# Mutations in a minibinder against regulatory protein RecX

The target was regulatory protein RecX from Chloroflexota, possibly a single domain of it.

Target sequence: MTTSYDPNKTTERAFLEAIKYISYRPRTEHETRTKLLKSNFQSKVVETTITRCYENNLLNDHQFATLWVESRSNSNPKSIFLIKRELMEKGINREISTAATQSISDEQNIIKATHKKSRSIRHLSKDQFNKKLTNHLLRKGFNIHLIQKVTCEAWTNRNNN

Starting minibinder: MDKEIKKKYEEILKETHKKLFKVLKIFAKNNGIKLSEEEILEIVYSIIIKGRKQEDAPEVLEILD

Computed backbone of the complex, before any changes:
């Protein structure tokens, strides 16, 4: 059984829901589309609403990716591979992900990750320190050659800033 | 560094909050709901605060650390 709609009211409700969703934090286009679909708006209404979000400068996947990369290079250092994978899980396309990661390097990020982790484990034995640091860096997505390079000195330098 | 990233998010969201205010005003008018601008502003802040409480979960921390 089909119910009567007022498409203008449905579109206004969808736009209100999108802007409420975005109001706490920036969202990707994919996140916003997914939210609206889960709220049972029809696909046509959802796409109209996404267009309105762009027209109002409420969505910007490039800006989202830039901020994501800054966080994952400075506050929670990860490899470029893992950062790109996370961006793709958020629905950011490959072109934007590649552009956003151009200014960072695994060599810089692994040094930051090593310094942050070394502070919390500085009191361990050399063997335990190296094991925990290596496992941490593997979980952050760094390759074994870089990990071996930084762990060579990390225990000796564990008390440095 | 966490403070600077949070500040950048807040600056981006300033325009979004202005748009939310305008959309709520239009929505109220279209549905015959009489709200003062002060009442609309209270609703905007309520949405932001409620979203923050819901976003205290680990998944929000992925963005803000």
């Amino acid at each position: 059984m089909t119910t009567s709609y007022d498409p203008n009211k449905t579109t206004e409700r969808a736009f209100l829901e999108a802007i409420k969703y975005i109001s706490y934090r920036p969202r990707t286009e994919h996140e916003t589309r997914t939210k609206l679909l889960k709220s049972n708006f029809q696909s046509k209404v959802v796409e109209t609403t996404i267009t309105r979000c762009y027209e109002n400068n409420l969505l910007n996947d490039h800006q989202f990716a830039t901020l994501w990369v800054e966080s994952r290079s400075n506050s929670n250092p990860k490899s470029i591979f893992l950062i790109k994978r996370e961006l793709m899980e958020k629905g950011i396309n490959r072109e934007i992900s590649t552009a956003a990661t151009q200014s960072i390097s695994d060599e810089q990020n692994i040094i930051k990750a090593t310094h942050k982790k070394s502070r919390s484990i500085r009191h361990l034995s050399k063997d335990q320190f190296n094991k925990k640091l290596t496992n941490h860096l593997l979980r952050k997505g760094f390759n074994i050659h870089l990990i071996q390079k930084v762990t060579c000195e990390a225990w000796t330098n564990r008390n440095n800033n | 560094m966490d403070k600077e990233i949070k500040k950048k998010y807040e600056e981006i969201l300033k325009e979004t909050h202005k748009k939310l205010f305008k959309v709520l005003k239009i929505f109220a008018k279209n549905n015959g709901i009489k709200l003062s601008e002060e009442e609309i502003l209270e609703i905007v802040y309520s949405i932001i605060i409620k979203g923050r409480k819901q976003e205290d979960a680990p998944e929000v921390l992925e963005i803000l650390d």

All structures and outcomes here came from computational prediction, and none was measured in an assay.

## Round 1: lysine 8 to leucine

Lys8, in the binder's first helix, lay against the target's Leu67 and formed a salt bridge with its Glu70. The binder bearing leucine was predicted to stick far less well than the starting design, which remained the running best. No reliable pose emerged. Leucine cannot pair with a carboxylate, so the lost charge was a plausible cause.

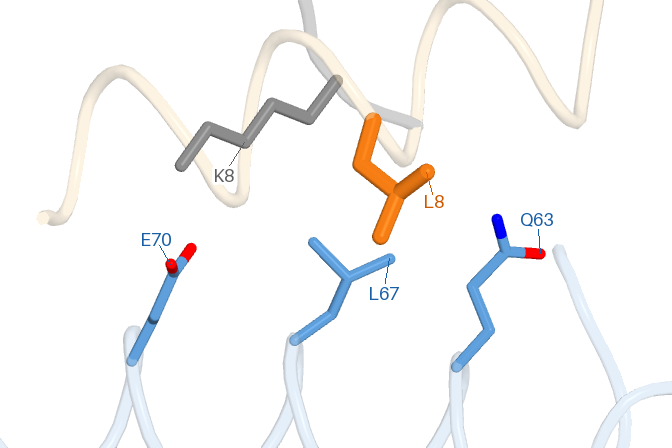
Lysine 8 to leucine, overlaid on the earlier pose near target Gln63, Leu67 and Glu70, with the old side chain gray, the new one orange and target residues blue. These views use one predicted model apiece and draw its polar contacts as dashes; some don't hold up in repeat predictions, and the text doesn't count them.

## Round 2: arginine 52 to lysine, aspartate 65 to glutamate

Arg52, in the binder's second helix, rested on target Tyr24, while the terminal Asp65 paired with target Arg72. The variant was predicted to associate more readily and became the running best. Lys52 still met Tyr24, Glu65 found no lasting partner, and binder Asp2 gained packing against target Ser75. These contacts did not readily explain the gain.

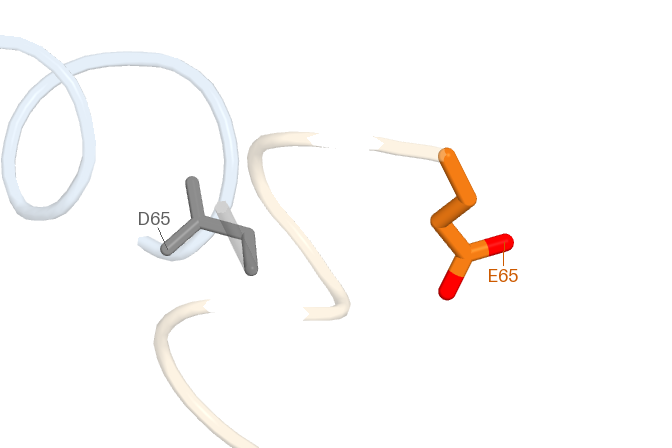
Aspartate 65 to glutamate, with the old binder overlaid on the new pose and no target residue near enough to draw.

## Round 3: leucine 20 to isoleucine

Leu20, in the binder's first helix, touched target Ile19. Carrying isoleucine, the design was a stronger binder in the prediction, and the mutation was kept. Ile20 reached target Ser23 as well as Ile19. The pose shifted, bringing binder Lys19 to target Asn57 and binder Val23 to target Asn56, while binder Thr16 lost packing. Branching nearer the backbone may have seated the helix better.

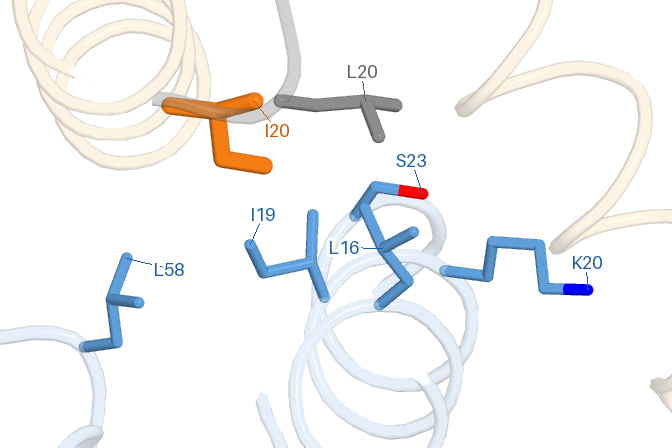
Leucine 20 to isoleucine, with target Leu16, Ile19, Lys20, Ser23 and Leu58.

## Round 4: aspartate 2 to glutamine, lysine 52 to methionine

Binder Asp2 made a backbone hydrogen bond with target Ser75, and binder Lys52 lay on target Tyr24. With these mutations, affinity was expected to decrease, so neither was kept. Gln2 only grazed Ser75, and Met52 had no persistent contact. Either loss could have outweighed the new contacts elsewhere.

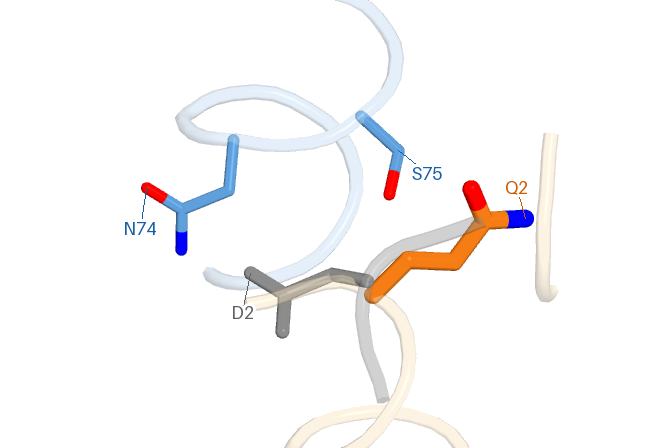
Aspartate 2 to glutamine, beside target Asn74 and Ser75.

## Round 5: isoleucine 5 to threonine, lysine 19 to asparagine

In the binder's first helix, Ile5 packed against target Glu70 and Ser71, while Lys19 touched target Asn57 and Leu58 and hydrogen-bonded to the Asn57 backbone. The binder bearing both mutations was predicted to stick better and became the running best. Thr5 made only light contact, Asn19 preserved the hydrogen bond, and binder Asp2 gained one to target Asn74. Smaller polar residues may have suited these partly polar surfaces, though neither was tested alone.

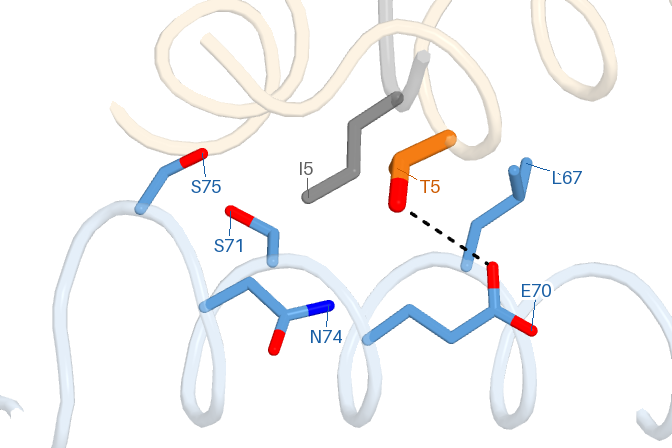
Isoleucine 5 to threonine, with target Leu67, Glu70, Ser71, Asn74 and Ser75.

## Round 6: tyrosine 9 to phenylalanine, isoleucine 47 to aspartate

Binder Tyr9 lay against target Pro26 and Leu67. Ile47, in the second helix, packed against target Ile19 and Lys20 and made a backbone hydrogen bond with target Ser23. The variant was predicted to associate far less readily and was dropped. In a shifted pose, Phe9 retained both partners and added target Arg25, whereas Asp47 scarcely reached the target. Placing a charge on a hydrophobic patch was the likelier fault, although the missing hydroxyl could also have mattered.

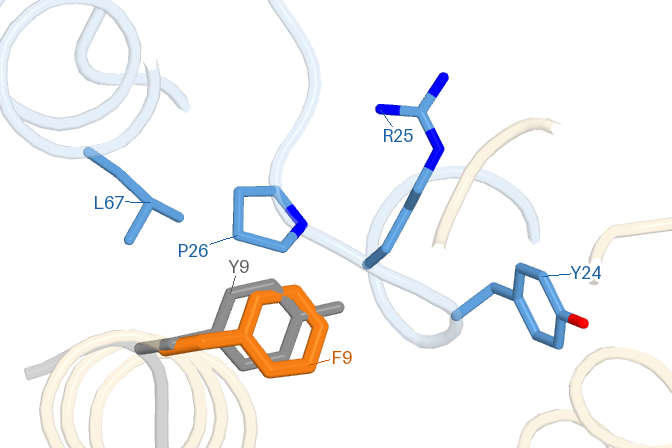
Tyrosine 9 to phenylalanine, with target Tyr24, Arg25, Pro26 and Leu67.

## Round 7: isoleucine 12 to tyrosine, glutamine 54 to tryptophan

Binder Ile12 contacted target Gln63 and Leu67, and binder Gln54 hydrogen-bonded to target Glu17. Carrying the two aromatic residues, the design was predicted to be a much weaker binder, and the running best stood. Tyr12 added contact with target Pro26, but Trp54 had no stable partner and the pose moved. The lost hydrogen bond or the added bulk might have been responsible.

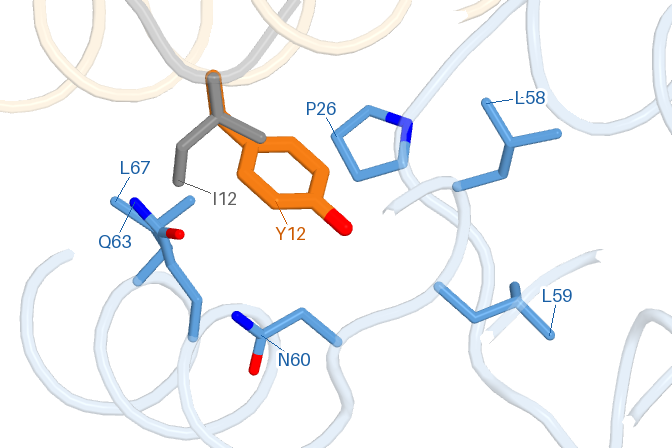
Isoleucine 12 to tyrosine, with target Pro26, Leu58, Gln63 and Leu67.

## Round 8: glutamate 55 to leucine, isoleucine 63 to valine

Binder Glu55 formed salt bridges with target Arg25 and Arg27, while Ile63, in the third helix, touched target Leu67 and Ser71. Predicted affinity fell sharply, and the pair was discarded. Leu55 lost steady contact, while Val63 met target Arg25, Leu67 and Arg72. Binder Leu13 and Ile47 also lost hydrophobic contacts, suggesting a wider disturbance that could not be assigned to either mutation.

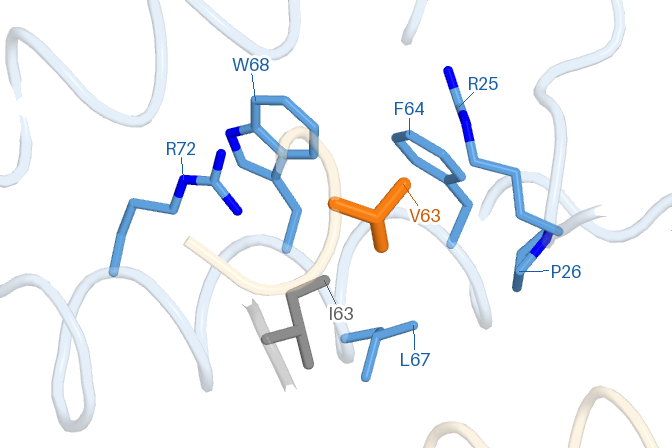
Isoleucine 63 to valine, with the old binder overlaid on the new pose near target Arg25, Leu67 and Arg72.

## Round 9: threonine 5 to glutamate, lysine 8 to isoleucine

Binder Thr5 brushed the target helix around Ser71, and binder Lys8 touched Leu67 and paired with Glu70 there. The binder bearing these mutations was predicted to stick less well and was set aside. The pose shifted, with Glu5 pairing with target Lys90 and Ile8 meeting target Phe64, Leu67 and Trp68. The new contacts apparently did not compensate for those lost, including the Glu70 salt bridge.

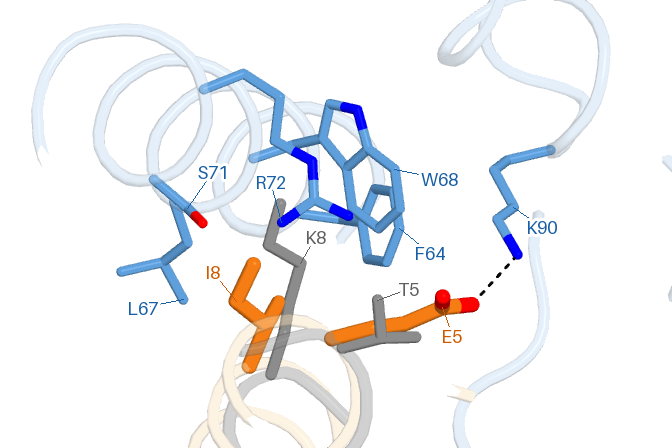
Threonine 5 to glutamate and lysine 8 to isoleucine, with the old binder overlaid on the new pose near target Phe64, Leu67, Trp68 and Lys90.

## Round 10: phenylalanine 27 to tyrosine, glutamate 62 to methionine

Binder Phe27 had no regular partner, and Glu62, in the third helix, formed a salt bridge with target Arg72. The variant was predicted to associate about as readily as the running best, which was retained. Tyr27 remained unengaged, and Met62 only skimmed target Trp68 and Arg72. That salt bridge seemed to contribute little.

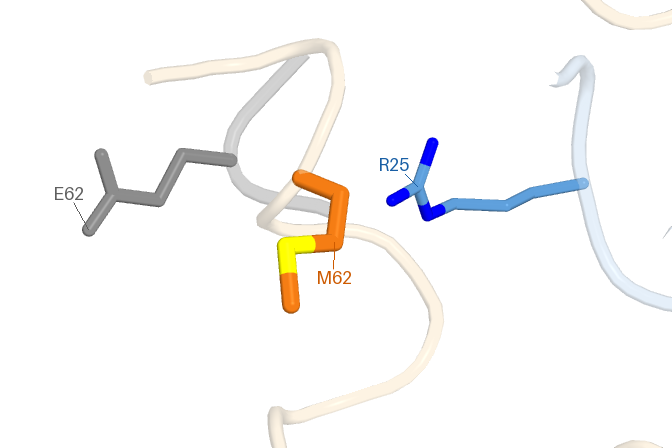
Glutamate 62 to methionine, with the old binder overlaid on the new pose near target Arg25.

## Round 11: glutamine 54 to methionine

Gln54, in the binder's second helix, hydrogen-bonded to target Glu17. Carrying methionine, the design was predicted to be a far weaker binder and was not kept. Met54 made no lasting contact, the pose shifted, and binder Leu13 and Ile47 lost packing against target Pro26 and Ile19, respectively. Methionine is similar in size but lacks the amide, so this lone mutation suggested that the hydrogen bond helped position the binder, as round 7 had hinted.

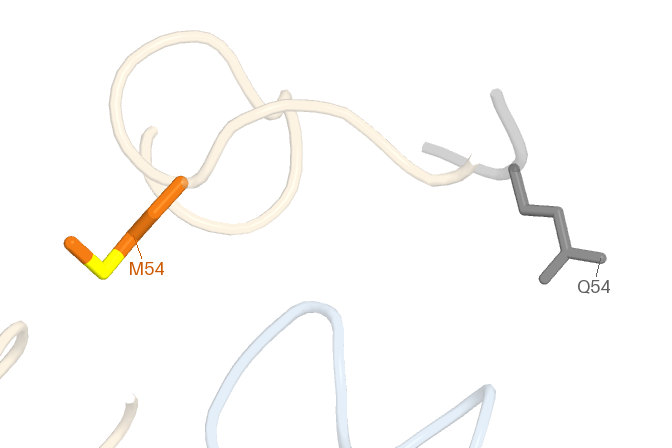
Glutamine 54 to methionine, with the old binder overlaid on the new pose and no target residue near enough to draw.

## Round 12: valine 23 to isoleucine, lysine 50 to glutamine, aspartate 56 to glutamate

Binder Val23 touched target Phe15 and Asn56, and binder Lys50 lay against target Lys20. Binder Asp56 engaged target Tyr21, Arg25 and Arg27 but sat near the like-charged Glu31. Affinity was expected to increase, and this variant became the running best. Ile23 additionally reached target Ile19 and Leu58, Gln50 hydrogen-bonded to Lys20, and Glu56 lost steady contact. Fuller hydrophobic packing and relief of charge repulsion were both plausible contributors, but no mutation was isolated.

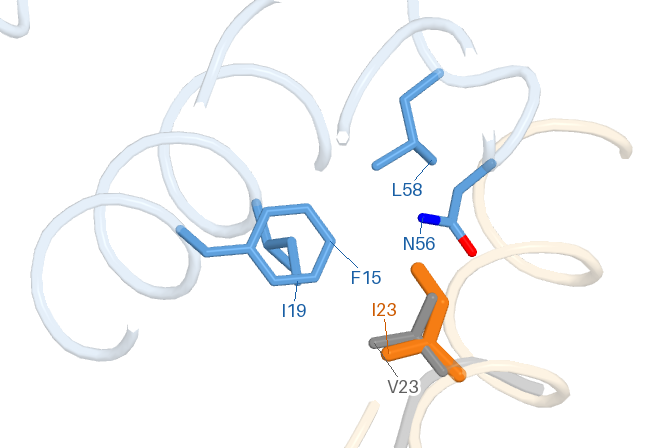
Valine 23 to isoleucine, with target Phe15, Ile19, Asn56 and Leu58.

## Round 13: tyrosine 9 to leucine, isoleucine 48 to phenylalanine, glutamine 50 to alanine

Binder Tyr9 packed against target Pro26 and Leu67, Ile48 grazed target Ser23 and Tyr24, and Gln50 hydrogen-bonded to target Lys20. The binder bearing all three mutations was predicted to stick far less well and was dropped. No dependable pose was found. The lost ring, the added bulk or the missing amide could each have contributed.

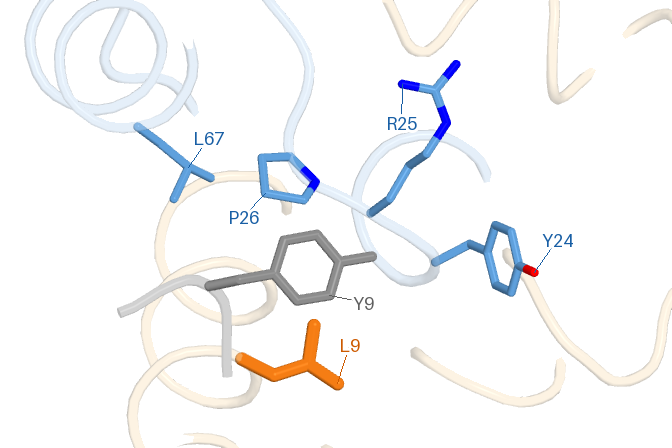
Tyrosine 9 to leucine, overlaid on the earlier pose near target Tyr24, Arg25, Pro26 and Leu67.

## Round 14: lysine 8 to aspartate, histidine 17 to leucine, glutamine 50 to glutamate

Binder Lys8 paired with target Glu70, while binder His17 and Gln50 hydrogen-bonded to the target's Ser23 backbone and Lys20, respectively. The variant was predicted to associate less readily, leaving the running best in place. Asp8 put a negative charge beside Glu70, and Leu17 and Glu50 touched their partners without hydrogen bonds. Repulsion fitted the earlier results at position 8, but the lost bonds may have shared the blame.

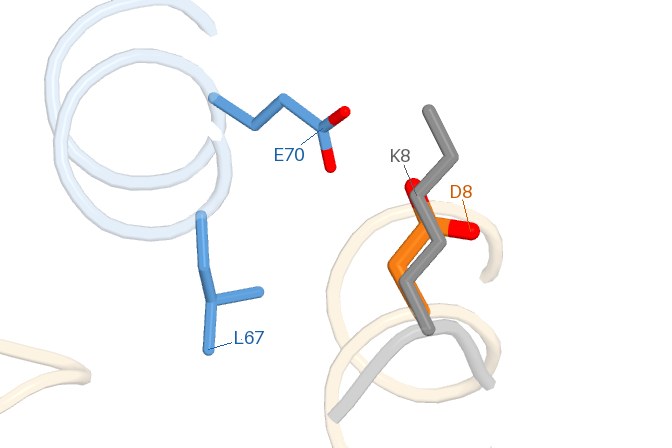
Lysine 8 to aspartate, beside target Leu67 and Glu70.

## Round 15: isoleucine 33 to leucine, isoleucine 48 to valine

Ile33, in a binder loop, had no stable target contact, and Ile48 lightly touched target Ser23 and Tyr24. Carrying these mutations, the design was predicted to bind much like the running best and did not replace it. Leu33 stayed unengaged and Val48 rested on Ser23. Both positions appeared to tolerate conservative changes.

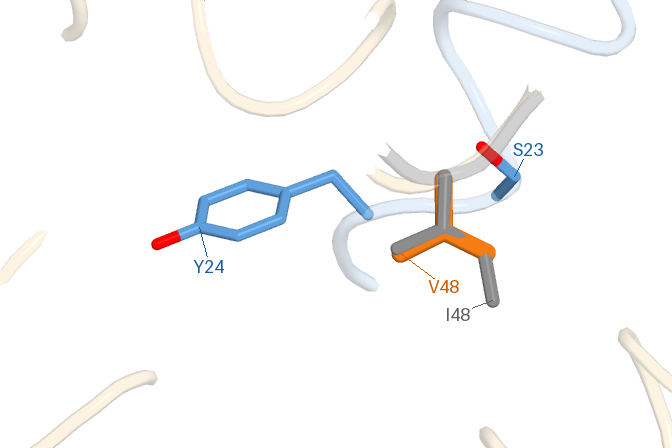
Isoleucine 48 to valine, beside target Ser23 and Tyr24.

## Round 16: isoleucine 63 to phenylalanine, leucine 64 to phenylalanine

In the running best, neither of these third-helix residues held a steady contact with the target. Affinity was expected to stay about level, and the mutations were not kept. Phe63 packed against target Phe64 and Trp68, while binder Phe64 brushed target Trp68, Ser71 and Arg72. Extra aromatic contact at this end apparently added little.

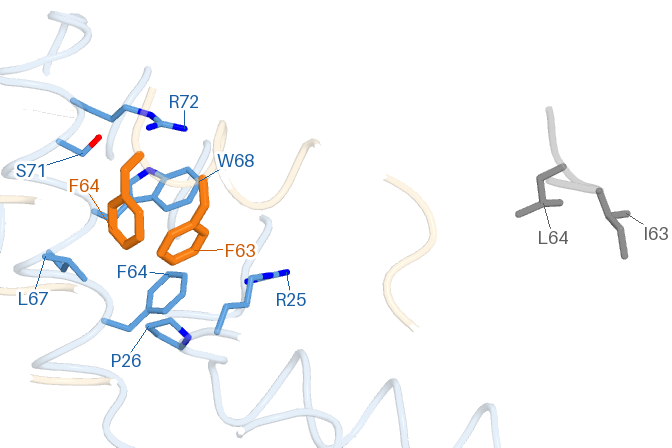
Isoleucine 63 and leucine 64 to phenylalanine, with the old binder overlaid on the new pose near target Phe64, Trp68, Ser71 and Arg72.

## Round 17: glutamate 37 to aspartate, glutamate 55 to serine

Binder Glu37 had no lasting partner, while Glu55 touched target Tyr24 and paired with target Arg25 and Arg27. The binder bearing both mutations was predicted to stick about as well as the running best, which stood. Asp37 remained unengaged, and Ser55 kept only the Tyr24 contact. The salt bridges thus seemed dispensable here, making their loss alone an unlikely explanation for round 8.

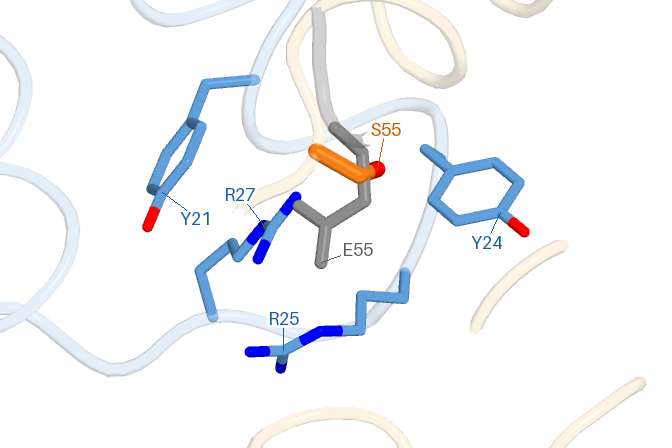
Glutamate 55 to serine, with target Tyr21, Tyr24, Arg25 and Arg27.

## The final design and the target's preferences

The best design came from round 12 and carried the mutations of rounds 2, 3, 5 and 12. It had a confidently modelled interface and was predicted to bind far better than the start.

Final sequence: MDKETKKKYEEILKETHKNIFKILKIFAKNNGIKLSEEEILEIVYSIIIQGKKQEEAPEVLEILE

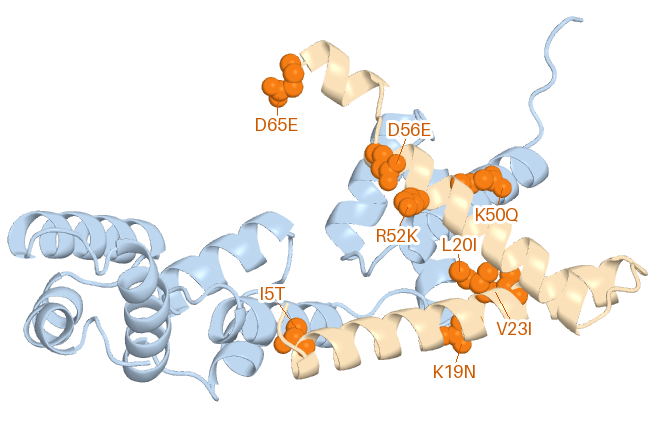
The final complex, with the target pale blue, the binder pale orange and side chains that differ from the start as orange spheres.

The predictions favored hydrophobic packing on two target patches. Binder Ile20, Ile23 and Ile47 gathered around target Ile19, with isoleucine preferred to leucine at position 20. Binder Tyr9, Ile12 and Leu13 covered target Pro26, the first two also reaching Leu67.

Around these patches, the predictions favored matched polar partners. The clearest cases were lysine at binder position 8, facing target Glu70, and glutamine at 54, facing target Glu17. Binder His17, Asn19 and Gln50 supplied hydrogen bonds to the target's Ser23 backbone, Asn57 backbone and Lys20, though none was tested alone.

The changes to avoid were hydrophobic replacements at binder positions 8 and 54 and, less certainly, negative charge at 8 or 47 and loss of Tyr9. Salt bridges to the target's arginines and extra bulk at the binder's C-terminus offered little predicted benefit.